The target is the sulfur carrier protein ThiS from Jeotgalibacillus.

Target sequence: MKLMINGETVDVPDNISVVEELLHHYELKDRVVMVELNKEVIDHADHKTQTIGENDRLQLVQFVGGG

Starting minibinder sequence: MLEEIKKEVKELVEKIRKRKISLKEIEEEVKRFYERLGAEGIDYEDPEFVRLILALTAIFYYAEKAGEISEEFIERVDRMARVYLR

Here is the predicted structure of the unmutated complex.
């Protein structure tokens, strides 16, 4: 499956179907992450149910405390 | 306490909508809000705490990518606020 993530075209496993699975793929599952999907902000409570598909555009912005 | 911080973050969003704040001032305000949230005690199990952190993260991110307070920047902030600051 081809996605654009943070402005870069990437290929991710086709068995990824929702936002949470994508975050797990990038080892961000347990992190506080702002997610935009096609210019829409996805609340963290909806990560488990928000579907993603071919050619979707995402911004994944992790909160980094401190420093 | 979180309600007060949330109200003030909403006021920051209004300043952005009215173009009454610069990108540099936005970054400074976000840092002050992070310090206040840290002082209140971090609670990642509280959805409101998480939403405030993410709202500030989004505002800072949009400000870093913007060269100016454009209509596109304001629209991104508005879409975020409808989700995190409702």

None of these binders was made or assayed, so every structure and every effect on binding is a prediction.

The first trial applies R79M/R86Q to the starting binder and is predicted to weaken binding. In the binder's helix 4, R79 hydrogen bonds to the backbone of target K39, whereas methionine rests against target E40 and V41. At the C-terminus, glutamine gives up the salt bridge from R86 to target D43. The new packing apparently does not repay the loss of two polar interactions, and the starting sequence remains the working design.

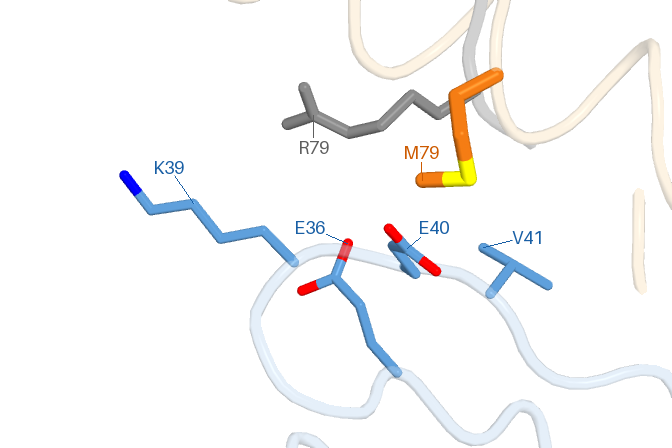
R79M near target K39, E40 and V41, with the old side chain in gray, the new one in orange and target residues in blue. Each close-up shows one of several predicted models, with close polar atoms joined by dashes; the discussion ignores those that don't recur across predictions.

In trial 2, R51K/L54A/Y84F is predicted to be severely damaging and is discarded. Lysine keeps the salt bridge from binder position 51 to target D43 but loses contact with target H44, while F84 covers target M34 and V41 as the tyrosine does. The most conspicuous loss is in the binder's helix 3, where L54 spans target V32, V33 and M34 and alanine scarcely reaches them. Underfilling this hydrophobic patch probably contributes, although its cost cannot be separated from that of R51K.

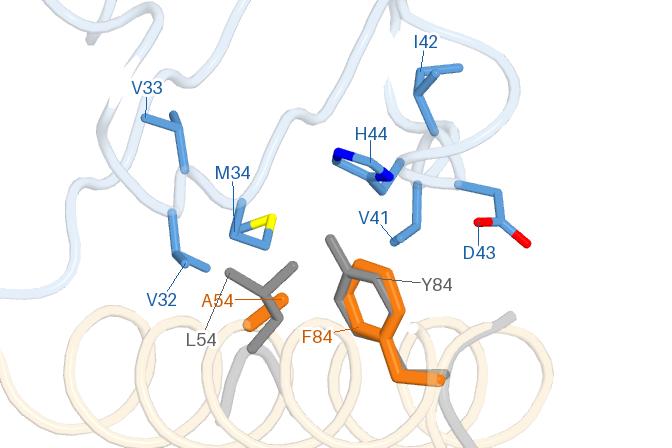
Y84F and L54A beside target V32, V33, M34 and V41.

Trial 3 introduces P47D/Y61F, both in helix 3, and the pair is predicted to strengthen binding. Binder P47 only grazes target H44, but aspartate lies against the histidine and hydrogen bonds to it. Removing the hydroxyl of binder Y61 sacrifices a hydrogen bond to target Q59, leaving a ring that contacts both Q59 and V61 of the target. The benefit could come from the new polar partner, the more hydrophobic ring or both. The two mutations enter the working design.

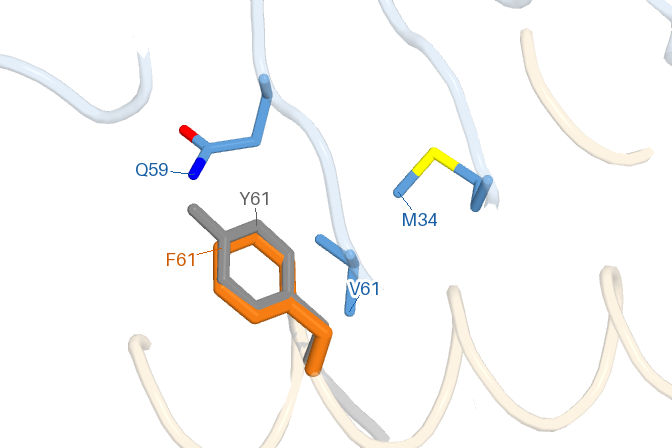
Y61F with target M34, Q59 and V61.

With K7R/R51K/A58F in trial 4, the binder is less likely to bind, by the model, and the set is dropped. Position 7 in helix 1 has no lasting contact with ThiS. Phenylalanine extends the reach of binder position 58 from target M34 to E36 and V41, but binder Y62 and Y84 lose their hold on that methionine. Meanwhile K51 fails to keep the salt bridge to target D43, and binder D47 no longer packs against target H44. These losses may outweigh what the new ring adds.

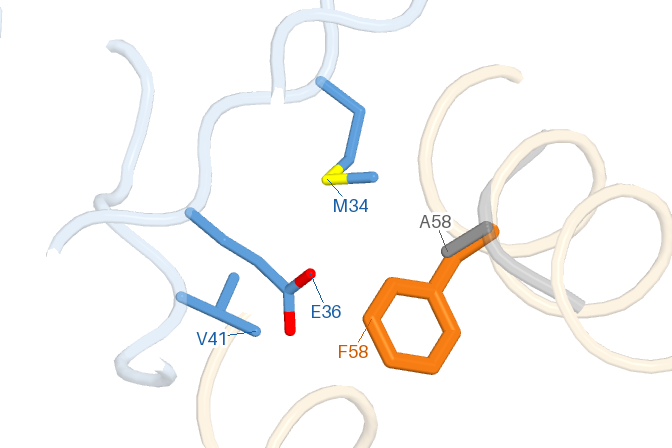
A58F among target M34, E36 and V41.

Trial 5 pairs the lysine with a reversion, R51K/F61Y, and is predicted to be damaging. Tyrosine recovers its hydrogen bond to target Q59, yet the salt bridge to target D43 disappears again, as does the packing of binder D47 on target H44 and of binder Y84 on target M34. Arginine's longer reach and broad guanidinium group may suit this site better than lysine's amine, though the reversion could share the blame. The working design keeps R51 and F61.

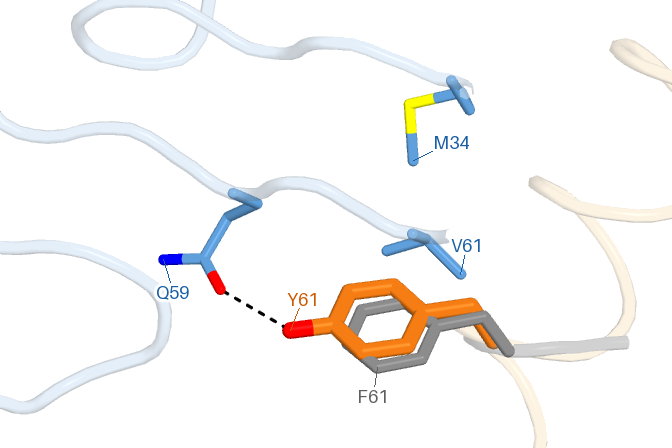
F61Y alongside target M34, Q59 and V61.

Y34F/I42Y/Y44F, in trial 6, is predicted to be advantageous. The mutations lie in the binder's helix 2 and the loop after it. Binder I42 has no stable partner, whereas tyrosine reaches target F63 and G65. Binder F44 adds target F63 to its existing contact with target V32, and binder F34 stays against F63. Three aromatic side chains thus gather around one target ring, plausibly shielding it from water. No single mutation can be credited, and all three are carried forward.

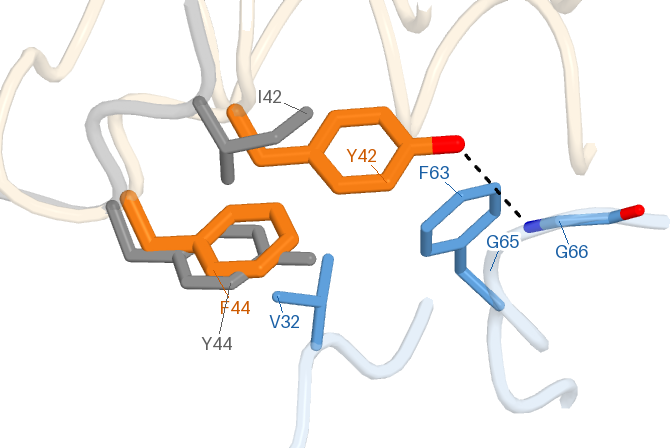
Y44F and I42Y near target V32, F63, G65 and G66.

Trial 7, F44L/I53Y/A58K, yields a variant that the model finds far less likely to bind, and it is rejected. No reliable bound arrangement emerges, so its contacts cannot be interpreted. In the working design, F44 and I53 meet target F63, and A58 faces target M34. Placing a charge against that methionine while reshaping the packing around F63 may be too disruptive, but this is conjecture.

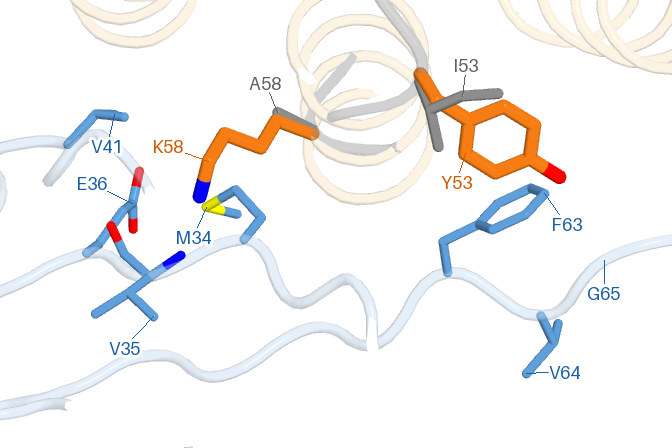
I53Y and A58K, with the variant laid onto the earlier design's pose, near target M34, E36, V41 and F63.

In trial 8, M1P/A58F/R82K is predicted to strengthen binding and becomes part of the working design. Neither the binder's N-terminal residue nor position 82 in helix 4 engages the target, before or after. F58 is therefore the likeliest contributor, filling space against target M34, E36 and V41 where alanine meets only M34. Unlike in trial 4, R51 is intact and no contacts are lost elsewhere, which suggests that the earlier result reflects the ring's context, perhaps the accompanying R51K.

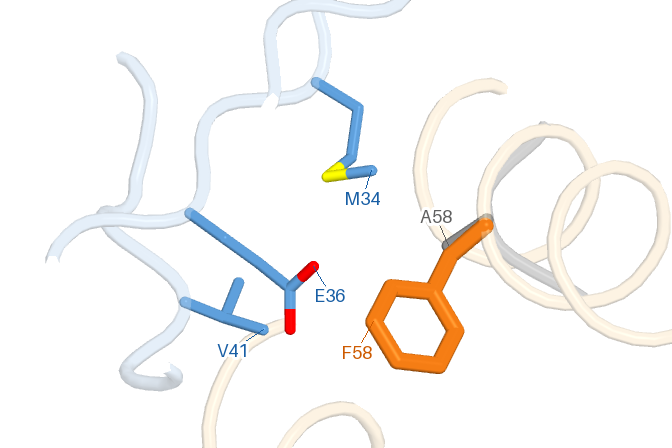
A58F facing target M34, E36 and V41.

Trial 9 makes three mutations in helix 3, V50L/R51Q/F61Y, which together are predicted to weaken binding. Leucine keeps the contact with target H44 and adds target V32, and tyrosine again hydrogen bonds to target Q59. Neutral glutamine, however, cannot form a salt bridge and only brushes target D43 and H44, while binder D47 loses its packing on the histidine. The resemblance to trial 5 supports a role for R51, and none of the mutations is kept.

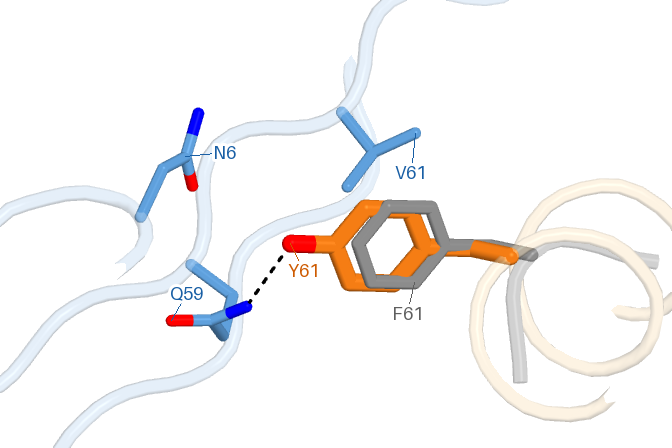
F61Y with target N6, Q59 and V61.

For K31E/F44Y/Y62M, in trial 10, the predicted damage is large, and the working design stands. Binder position 31 stays out of contact, and Y44 retains target V32 but loses target F63. Methionine cannot reproduce the hydrogen bond from binder Y62 to the carboxylate of target E36 and finds no other steady partner. Binder F58 and M80 also come away from target V41. A new contact between binder T57 and target F63 seems small compensation for these scattered losses.

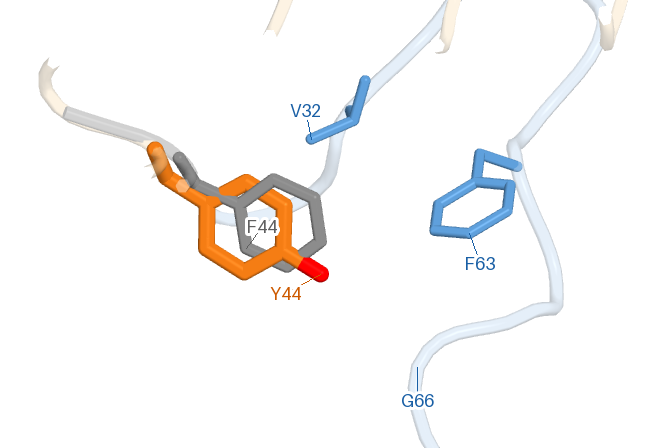
F44Y beside target V32, F63 and G66.

F33L/G38A, in trial 11, is predicted to be tolerated, with no appreciable change in binding. Both positions lie in the binder's helix 2, and neither has a persistent target contact in either form. Alanine generally favors a helix more than glycine does, but no advantage appears here and the pair is not adopted.

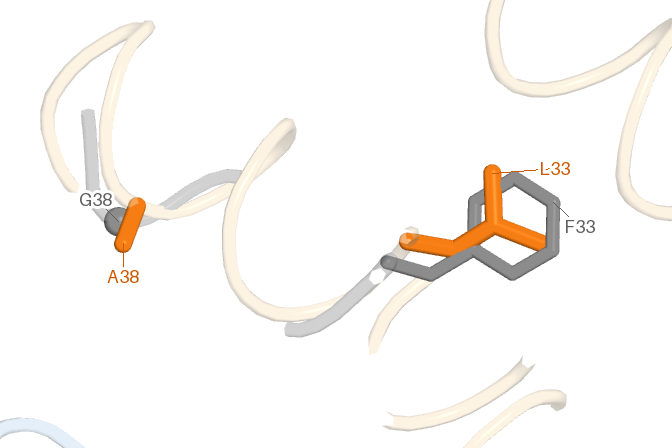
F33L and G38A, with no target residue close enough to be drawn.

Trial 12, K65R/E71D, leaves predicted binding essentially unchanged. These mutations, in helices 3 and 4, preserve charge at positions that form no stable contact with ThiS, which probably explains their neutrality. The working design retains K65 and E71.

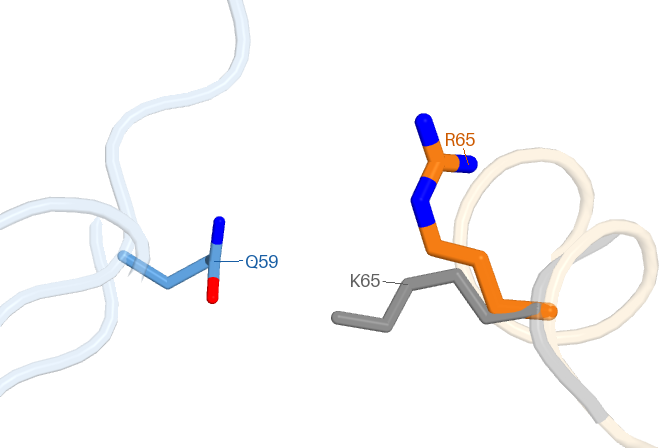
K65R near target Q59.

The combination V50I/F61M/K65R in trial 13 is predicted to be damaging and is set aside. Isoleucine meets target H44 as valine does, and R65, tolerated in the preceding trial, only skims target Q59. Binder M61 keeps target V61 but lacks the ring's contact with Q59, and binder T57 loses V61. Binder R79 also exchanges its hydrogen bond to target K39 for a salt bridge to target E40. A flexible methionine may cover this strand less well than a flat ring.

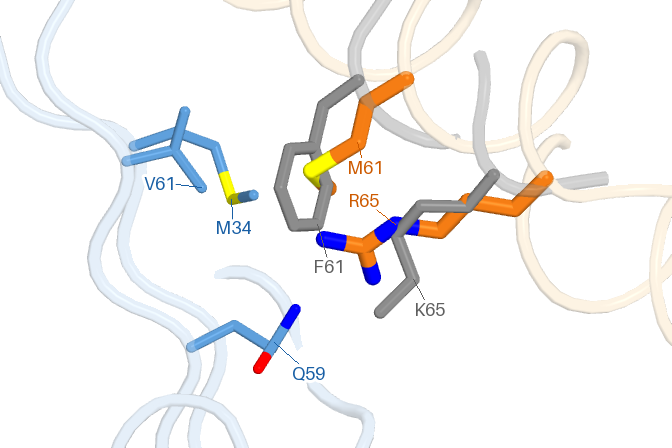
F61M and K65R with target M34, Q59 and V61.

Trial 14 brings T57M/Y62R/Y84T, which is predicted to weaken binding sharply and is not retained. Several contacts look attractive: binder M57 extends from target V61 to Q62 and F63, and binder R62 forms a salt bridge with target E36. Yet the packing of a ring against E36 is gone, the short T84 loses target M34 and hardly reaches target V41, and binder V83 also parts from V41. Charge pairing appears to be a poor replacement for this aromatic coverage, although the three effects are entangled.

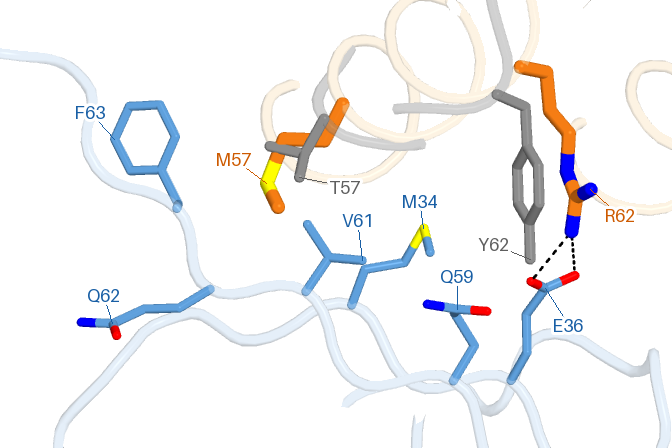
T57M and Y62R near target E36, V61, Q62 and F63.

In trial 15, K15R/F44Y/Y84F is predicted to be tolerated without improving binding, so the working design is unchanged. Binder position 15 is outside the interface, F84 preserves the packing on target M34 and V41, and Y44 again gives up target F63. Binder R79 and M80 also lose contacts, with little net effect. The hydroxyl groups at binder positions 44 and 84 thus seem unimportant, pointing toward L54A and R51K as the liabilities in trial 2 and Y62M in trial 10.

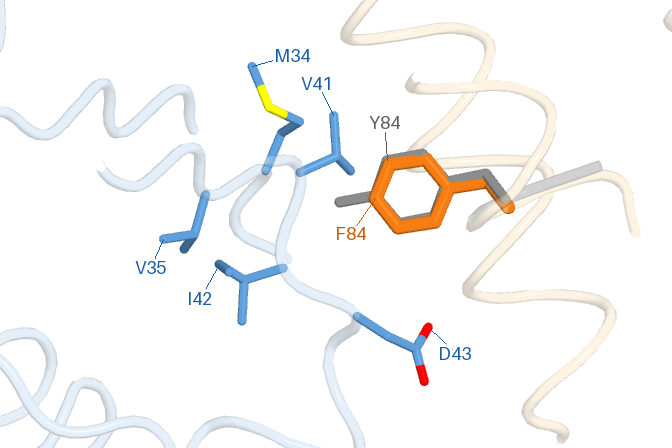
Y84F beside target M34, V41 and D43.

F61H/R86Y, in trial 16, makes binding less likely, by the model, and is not carried forward. Histidine contacts target M34 and V61 and hydrogen bonds to target Q59, while the terminal tyrosine loses what is by now only a marginal contact with target D43. Elsewhere some packing is gained, but binder D47, F58 and M80 cease to pack against target H44, E36 and V41, respectively. The contacts give no clear explanation, though a polar ring may be less suited to these largely nonpolar neighbors.

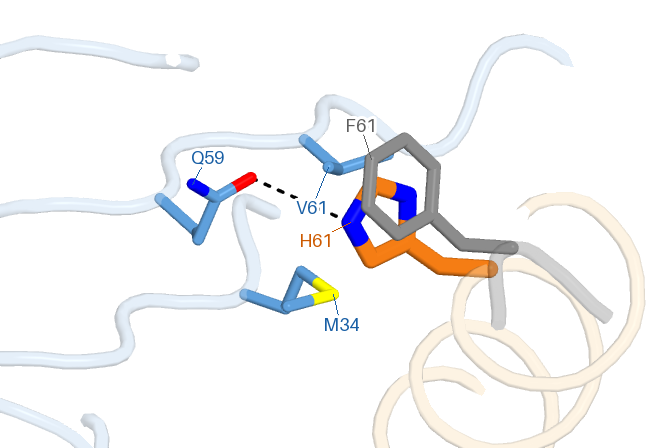
F61H among target M34, Q59 and V61.

Trial 17 introduces I53Y/Y84L and is predicted to weaken binding. Binder Y53 touches target V32 as well as F63, and the packing around F63 rearranges, with binder T57 and F60 joining as Y42 and F44 withdraw. In helix 4, L84 keeps target V41 but misses target M34, and binder V83 loses V41. Either displacement of the loop aromatics or the missing ring at position 84 could be responsible, and both mutations are rejected.

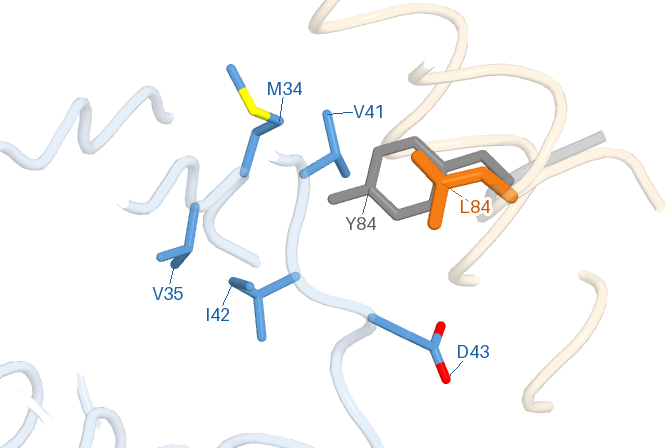
Y84L near target M34, V41 and D43.

The best design overall is the one reached in trial 8, which carries M1P/Y34F/I42Y/Y44F/P47D/A58F/Y61F/R82K. By the model it is far more likely to bind than the starting design, and its interface is predicted with confidence.

Final sequence: PLEEIKKEVKELVEKIRKRKISLKEIEEEVKRFFERLGAEGYDFEDDEFVRLILALTFIFFYAEKAGEISEEFIERVDRMAKVYLR

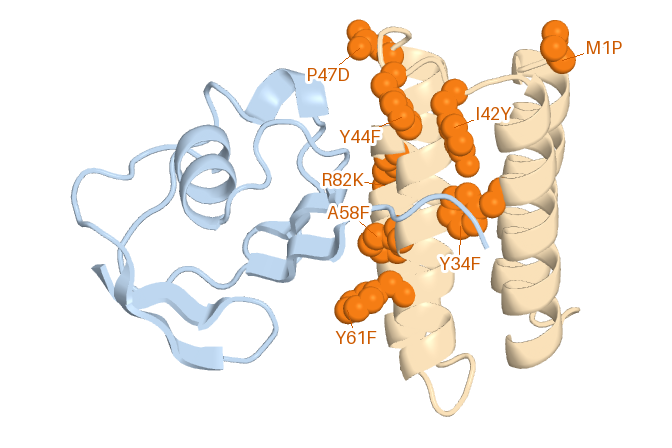
The final complex, with the target in pale blue, the binder in pale orange and side chains that differ from the start as orange spheres.

The predictions favor a binder that covers the hydrophobic strands of ThiS with large nonpolar side chains: leucine at 54 against target V32 to M34, phenylalanine at 58 and an aromatic ring at 84 over target M34 and V41, and phenylalanine at 61 against target Q59 and V61. Binder M80 and V83 add to the cover on V41, while F34, Y42, F44 and I53 surround target F63. The preferred polar partners are arginine at 51 for target D43, aspartate at 47 for target H44, and tyrosine at 62, together with binder R76, for target E36.

Although each was tried only in combination, the changes to avoid are replacing binder R51 or Y62, shrinking L54, putting lysine at 58 and removing the ring at 84. Substitutions for F61 also accompany weaker predicted binding, even when they hydrogen bond to target Q59, and conservative mutations outside the interface offer little by themselves. Added contacts are favored chiefly when the existing packing and polar anchors survive.